Engineer: The target is phosphoheptose isomerase from Pseudoalteromonas atlantica.

Target sequence: MLESVKANFTESIQTMIASLEELPEPIALATQMMVNALINGNKILSCGNGGSAAHAQSFASQMLNRYERERPSLPAIALSTDTSTMTSIANDYSYDEVFSKQVRALGQTGDILLAISPNGASRSVISAMEAALSRDMTIVALTGLDGGEMAGLLGPNDVEIRVPSSRAVRIHEVHLLVIHNLCEGVDDCLFPETSQE

Starting binder: MSLREKLERQRDRIERMIELFAYYFERRHGPKEEFSEENFDEITEDFRAMLRKLRENGIEIPGYDEELTDEFIEELAKEFKRLLKEYDERRRR

Modelled complex:
Amino acid sequence: MLESVKANFTESIQTMIASLEELPEPIALATQMMVNALINGNKILSCGNGGSAAHAQSFASQMLNRYERERPSLPAIALSTDTSTMTSIANDYSYDEVFSKQVRALGQTGDILLAISPNGASRSVISAMEAALSRDMTIVALTGLDGGEMAGLLGPNDVEIRVPSSRAVRIHEVHLLVIHNLCEGVDDCLFPETSQE
Amino acid sequence: MSLREKLERQRDRIERMIELFAYYFERRHGPKEEFSEENFDEITEDFRAMLRKLRENGIEIPGYDEELTDEFIEELAKEFKRLLKEYDERRRR
């Protein structure tokens, strides 16, 4: 028991160290993309399944409420939160369409889709990305492993943040840190603290 | 393109930013029935600081075809303040 717990902490630390070597640049680029979209009156739609749905909601909550500092609500919508929408689309069409139908209805040119899948292979997330591209949105993809099918959909104006790990639980830990960086970076760019006398 | 034409192209964005920064001010200082001149200056400084931060990070602002020089930032801030005063008058009606 104790040795297994210590091993998990060690593996998480090692994953974070590897992520520090690879992820700062794509995270900074994603932050710049989000700031640009928000200044233009665009919004961010977020989606994922299971633990990635929780991450999508965490991002949206920290934009709509706040991250740490007081500031205005910023427009973000997690697509996994309305159970009537989720269950009706899944029942009447398929689960593969639960996010994409919402993206087609809500997405506008210049909006960002924050698409989250640790292995890059979630069908409902891939379908959402295809819908986003058809709406002239840009994509910030949070992945891991080899990026899966999601990596193949990204164009030159999109960004992938691929955690260098093959374990979903370790990837989830890094994705949360990425989300915190995105929220903090957006706040620091839009509402920098000023030195006033 | 003239400075006035550049600023007019940015009007919708500036007006959106006004709503955000006015709200930001009131969340920190409490609601104001009417902004004072000092309040206008503080709100405008927050907008100016945002523009400096965007420049520092190399963030492009669509429709701002011009480099964010200190001079252009000041012109944007002057237009922001002018429209902020109109916003304050409009919201009191």

Analyst: All the structures and shifts in binding discussed here are computed predictions, not measurements.

Engineer: What does M50Q, in the binder's second helix, do?

Analyst: It is predicted to impair binding, so the starting design remains the running best. Methionine rests against the target's L190. Glutamine still reaches that residue and adds a hydrogen bond to its backbone, but the binder's L54 loses touch with the target's I39. A polar amide is costly to bury beside a leucine, and the new bond may not repay that cost.

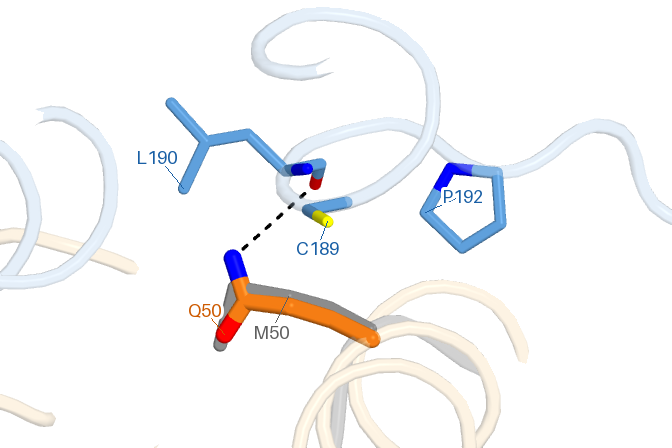
M50Q, with the old side chain in gray, the new one in orange and the target's C189, L190 and P192 in blue. The close-ups each come from a single predicted structure, whose polar contacts are dashed; the text follows the consensus of the predictions, so the two can differ.

Engineer: How about F21V and Y23S together, in the first helix?

Analyst: Predicted binding stays about level, and neither change is kept. Valine falls short of the target's F191, which phenylalanine touches, while serine meets the target's P72 as tyrosine does. The binder's L20 shifts from P72 to F191, perhaps covering for the missing ring. One change could also be masking the other.

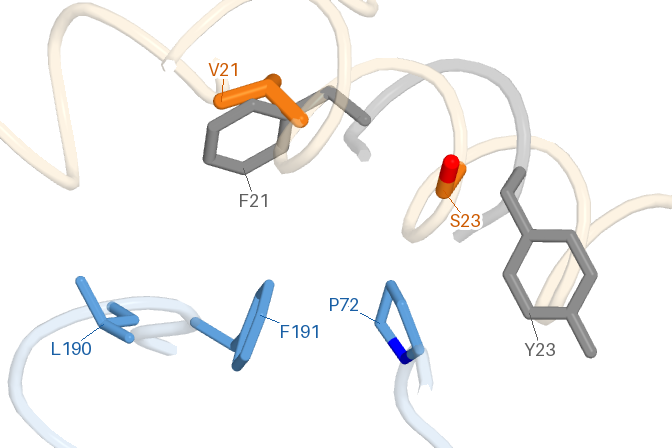
F21V and Y23S beside the target's P72, L190 and F191.

Engineer: And Y23E alone?

Analyst: That comes out ahead in the prediction and becomes the running best. Glutamate lies against the target's P72, just as tyrosine does. Elsewhere, the binder's R16, L20 and R27 gain contacts with the target's N40, F191 and R71, respectively. My inference is that a long, flexible side chain suits this spot, offering its carbons to the proline while its charged tip stays in water.

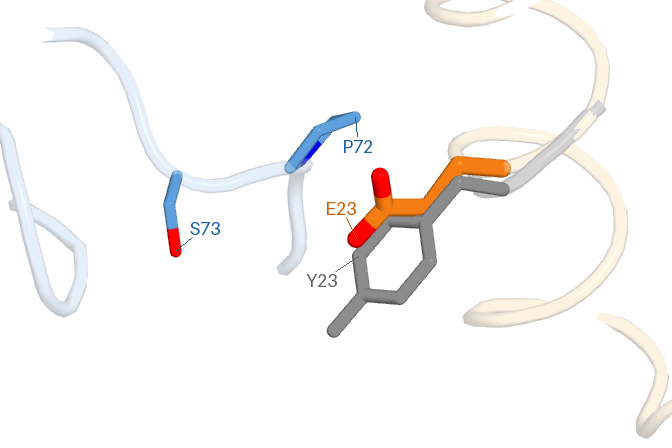
Y23E with the target's P72 and S73.

Engineer: With E23 in the binder, what happens with Y24W next door?

Analyst: It is expected to hurt, so tyrosine stays. Y24 nestles among the target's R71, P72 and F191. Tryptophan keeps those partners and adds a hydrogen bond to the backbone of the target's E70, but the binder's L20 parts from F191 and its R27 from R71. The larger ring may be crowding its neighbors out of useful positions.

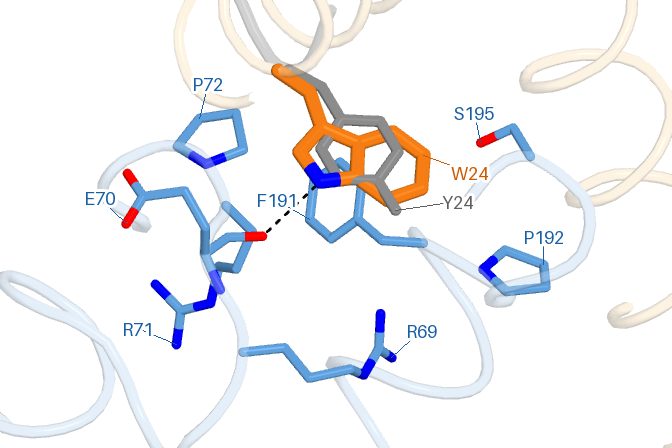
Y24W among target residues including E70, R71, P72 and F191.

Engineer: What if Y24E is paired with R16N, earlier in the same helix?

Analyst: The pair falls behind in the prediction and is dropped. Asparagine preserves arginine's hydrogen bond to the backbone of the target's I39 and adds one to that of N40. Glutamate still touches the target's P72 and F191 but lets go of R71, and the binder's F21 loses F191. Removing a ring from that cluster is a plausible cause, though this variant cannot separate the two changes.

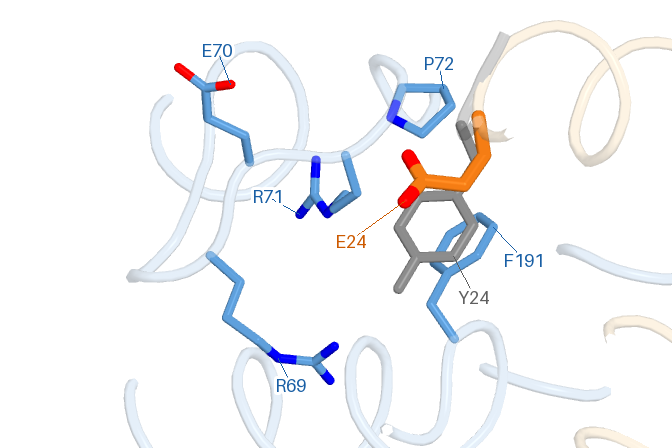
Y24E with the target's R69, E70, R71, P72 and F191.

Engineer: In the loop after the binder's second helix, how does I59N fare?

Analyst: It makes little predicted difference and is not carried forward. In the running best, isoleucine leans on Q32, in a target helix. Asparagine does the same and also hydrogen bonds to the Q32 backbone, while the binder's R16 loses its bond to the target's I39. The position seems able to take a polar side chain that finds a partner.

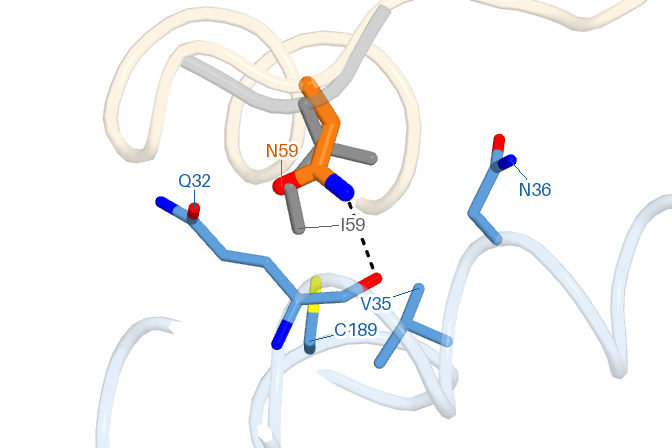
I59N near the target's Q32, V35, N36 and C189.

Engineer: And I59L at the same spot?

Analyst: It probably impairs predicted binding, though some doubt remains, and isoleucine is retained. Both isomers touch the target's Q32. With leucine, however, the binder's R16 and E60 lose their hydrogen bonds to the target's I39 and N36. Moving the side chain's branch point may alter how the loop sits, but the contact at position 59 itself offers no explanation.

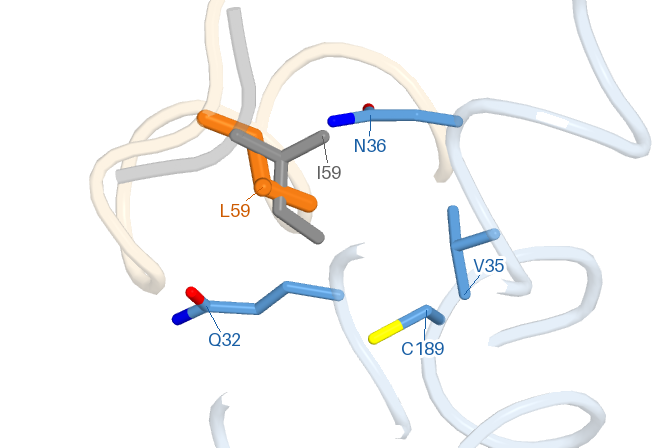
I59L alongside the target's Q32, V35, N36 and C189.

Engineer: What comes of L54W in the second helix plus E60L in the loop?

Analyst: The prediction is roughly a tie, so the running best stands. L54 touches the target's I39, whereas tryptophan also reaches V35 and hydrogen bonds to the C189 backbone. The backbone bond from binder position 60 moves from the target's N36 to Q32. Meanwhile, the binder's K53 comes away from the target's D188 and C189, so gains and losses may cancel.

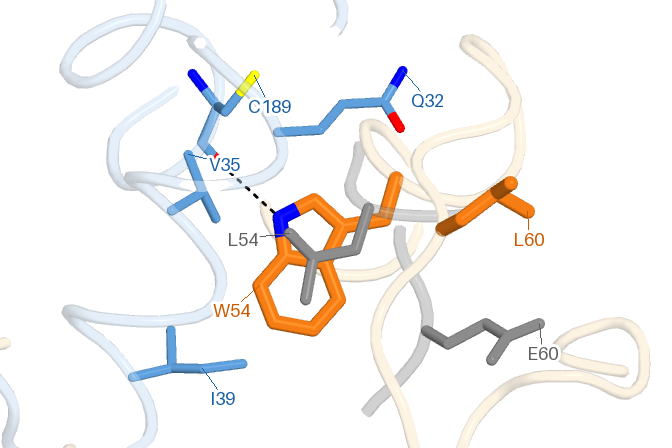
L54W and E60L with the target's Q32, V35, I39 and C189.

Engineer: Back at binder position 50, what does M50N do?

Analyst: It is expected to hurt, and methionine stays. Asparagine forms hydrogen bonds to the backbone of the target's C189 and L190, but gives up methionine's nonpolar contact with L190. Both amides add hydrogen bonds here yet do worse, which suggests that a hydrophobic fit matters more on this patch.

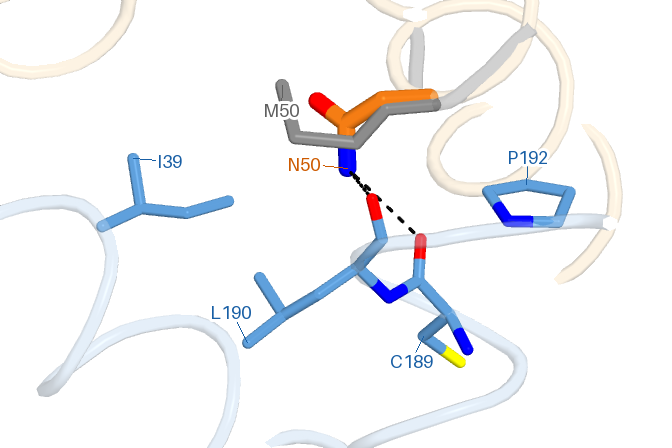
M50N beside the target's I39, C189, L190 and P192.

Engineer: How about K53A, one turn along that helix?

Analyst: Predicted binding is essentially unchanged, so the running best keeps lysine, which stretches across the target's D188, C189 and P192. Alanine loses D188 but holds the others, and the binder's N57 picks up a contact with C189. The long chain and positive charge therefore appear to contribute little.

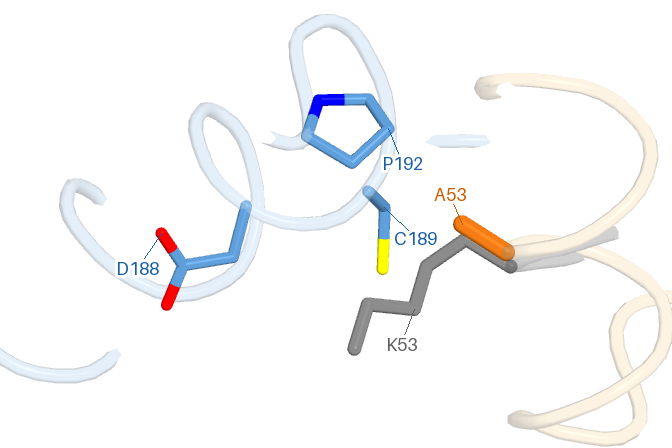
K53A facing the target's D188, C189 and P192.

Engineer: What about Y24F in the first helix with E42D in the second?

Analyst: They come out about even with the running best in the prediction and are left aside. Phenylalanine sits among the target's R71, P72 and F191 just as tyrosine does, and neither acid at binder position 42 has a lasting contact with the target. That points to the ring as the useful part of Y24, with the hydroxyl apparently dispensable.

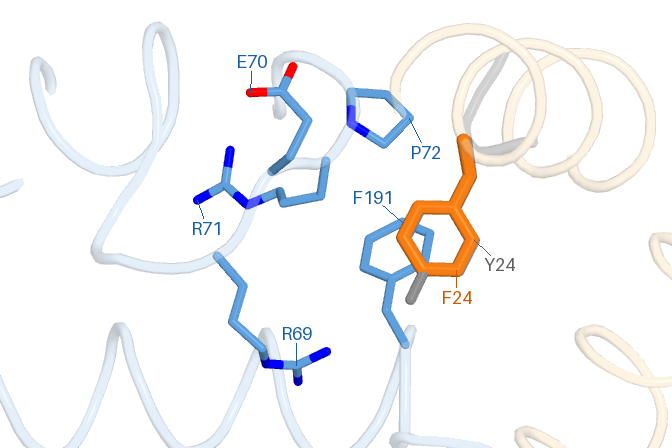
Y24F among the target's R69, E70, R71, P72 and F191.

Engineer: And the adjacent loop changes E60K and I61L?

Analyst: Together they are predicted to improve binding slightly, and both join the running best. Glutamate makes a backbone hydrogen bond to the target's N36, a residue that lysine only grazes. Isoleucine has no consistent target partner, while leucine just brushes the target's I39. Such faint contacts do not explain the gain, and neither change can be credited alone.

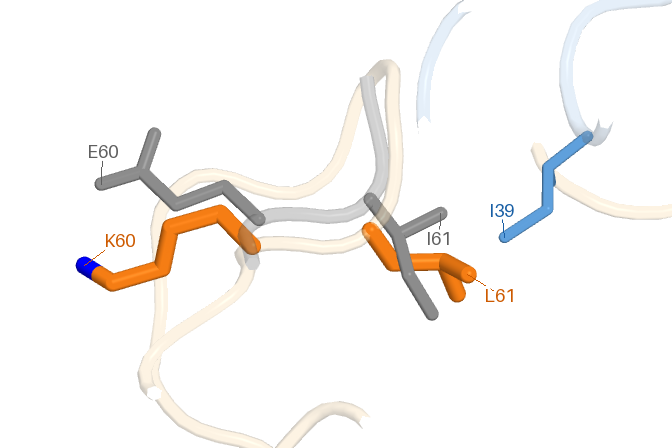
E60K and I61L with the target's I39.

Engineer: From there, what do R11A in the first helix and D46I in the second do?

Analyst: This variant comes out behind in the prediction and is dropped. Neither arginine nor alanine at position 11 steadily engages the target. D46 skims the target's T194, which isoleucine does not, and the binder's K53 loses the target's P192. The contacts give no clear cause.

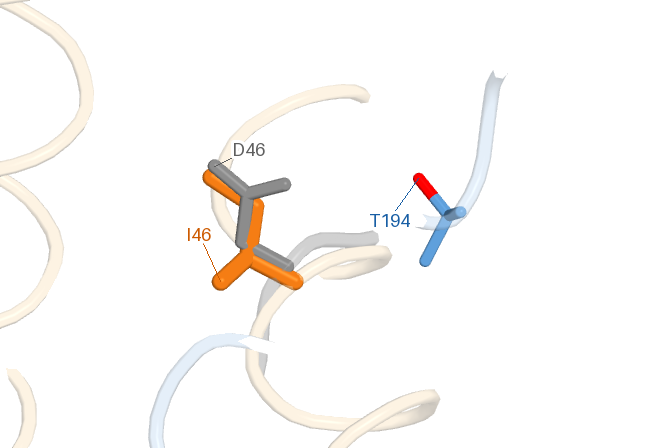
D46I near the target's T194.

Engineer: How does R27M, in the first helix, turn out?

Analyst: It is expected to help a little, making it the new running best. Arginine forms a salt bridge with the target's E70 and lies along R71. Methionine gives up E70 and settles against R71 and P72, while the binder's M50 gains the target's I39. Salt bridges exposed to water often yield little net energy, so covering the proline with a nonpolar chain may be the better trade.

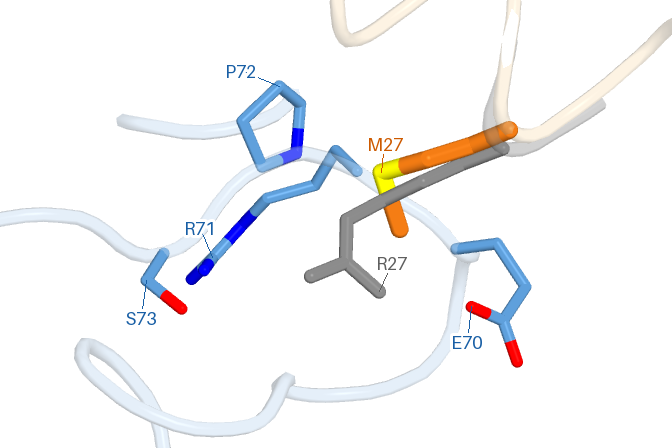
R27M beside the target's E70, R71, P72 and S73.

Engineer: What if the binder takes a ring in the second helix, with K53Y?

Analyst: No real shift in binding is predicted, so lysine remains. Tyrosine covers the same target residues, D188, C189 and P192, although the binder's L54 slips off the target's I39. With alanine and tyrosine both matching lysine, this position looks tolerant of size as well as charge.

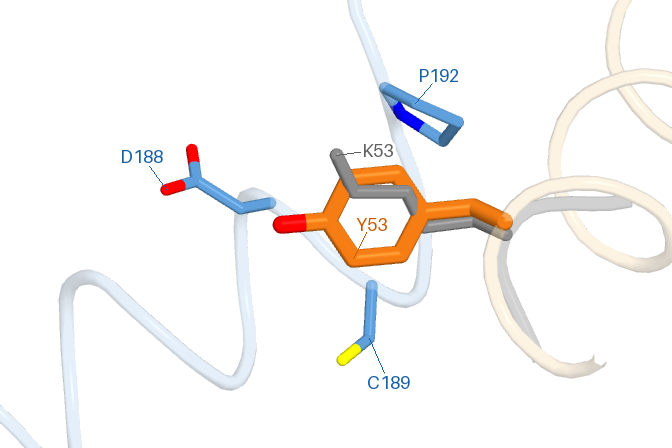
K53Y against the target's D188, C189 and P192.

Engineer: And a ring in the first helix, with E23F?

Analyst: That is predicted to impair binding, and glutamate is kept. Either side chain touches the target's P72. The binder's R16 gains a hydrogen bond to the target's I39 backbone, but binder residues M50 and P62 lose the target's I39 and N36. Phenylalanine and tyrosine both trail glutamate, so an aromatic ring seems a poor match here, even though such rings often stack well on proline.

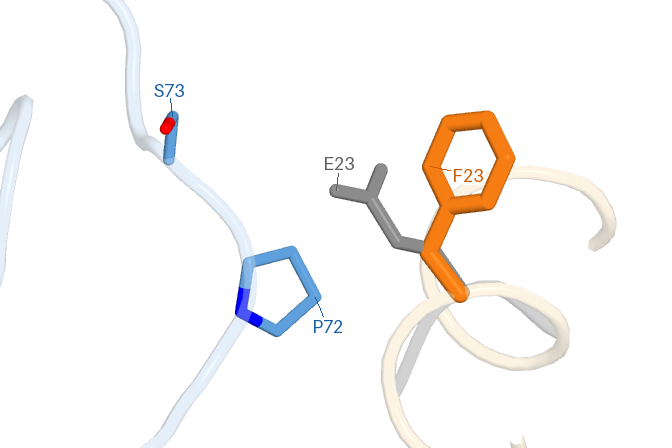
E23F next to the target's P72 and S73.

Engineer: How do M50L in the second helix and L61F in the loop fare together?

Analyst: The combination is expected to hurt, so neither is adopted. Leucine touches the target's I39 and L190 as methionine does, and phenylalanine makes fuller contact with I39 than L61 does, while the binder's P62 leaves the target's N36. Branched leucine may fit less well than flexible methionine, or the ring may displace the loop. Either change could be responsible.

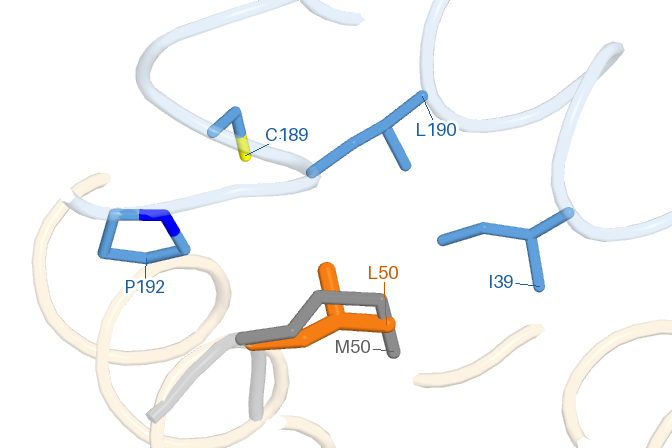
M50L with the target's I39, C189, L190 and P192.

Engineer: What does a charge reversal in the first helix, E23K, do?

Analyst: The prediction puts it on a par with the running best, which keeps E23. Lysine meets the target's P72 as glutamate does. The binder's R16 bonds to the target's I39 backbone, while binder residues K53 and L54 lose the target's C189 and I39. Since opposite charges do about equally well, glutamate's advantage over the rings probably lies in being flexible and water-friendly.

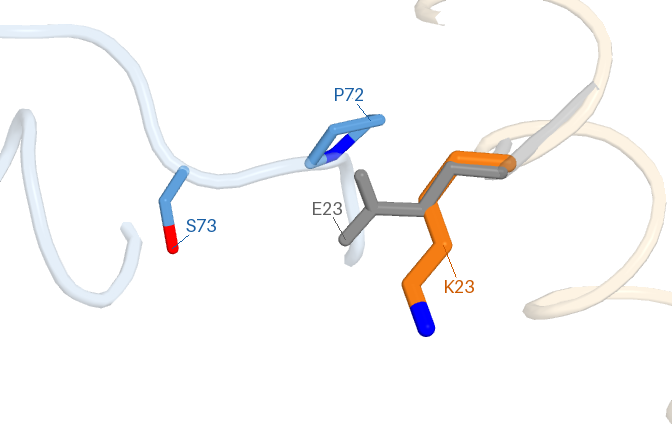
E23K beside the target's P72 and S73.

Engineer: Which design is best overall?

Analyst: The one carrying Y23E, R27M, E60K and I61L. It comes out far ahead of the start in the prediction, and its interface is modelled with confidence.

Final binder: MSLREKLERQRDRIERMIELFAEYFEMRHGPKEEFSEENFDEITEDFRAMLRKLRENGIKLPGYDEELTDEFIEELAKEFKRLLKEYDERRRR

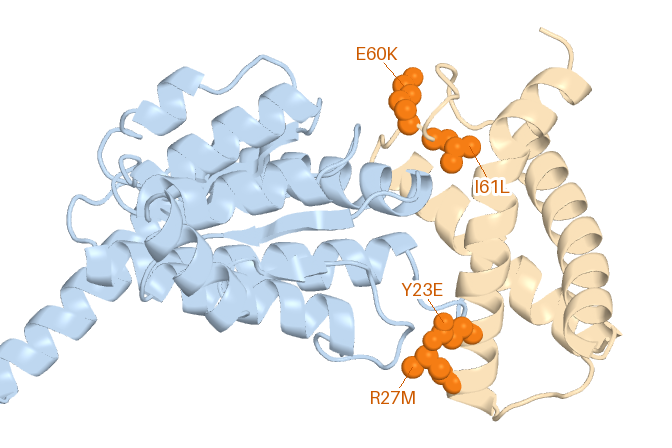
The whole final complex, with the target in pale blue, the binder in pale orange and the side chains that differ from the start as orange spheres.

Engineer: So what does this target want from a binder?

Analyst: The predictions favor nonpolar cover for two patches. The target's loop residues R71, P72 and F191 receive the binder's L20, F21, Y24 and M27. Tyrosine or phenylalanine suits binder position 24, methionine has a slight edge over arginine at 27, and a long charged side chain of either sign suits 23.

The target's helical residues I39 and L190 appear best served by methionine at binder position 50, with L54 beside it on I39. Around these patches, the binder's R13 and R16 hydrogen bond to the target's N40, while binder residues N57, I59 and P62 follow the target helix from Q32 to N40. Binder position 53 is permissive, and K60 with L61 is mildly favored as a pair.

The predictions argue against amides at binder position 50, tryptophan at 24, aromatic rings at 23 and probably leucine at 59. They also disfavor R16N with Y24E, R11A with D46I, and M50L with L61F, though only as pairs. Extra hydrogen bonds to the target's backbone are not expected to help when they come at the expense of the nonpolar fit.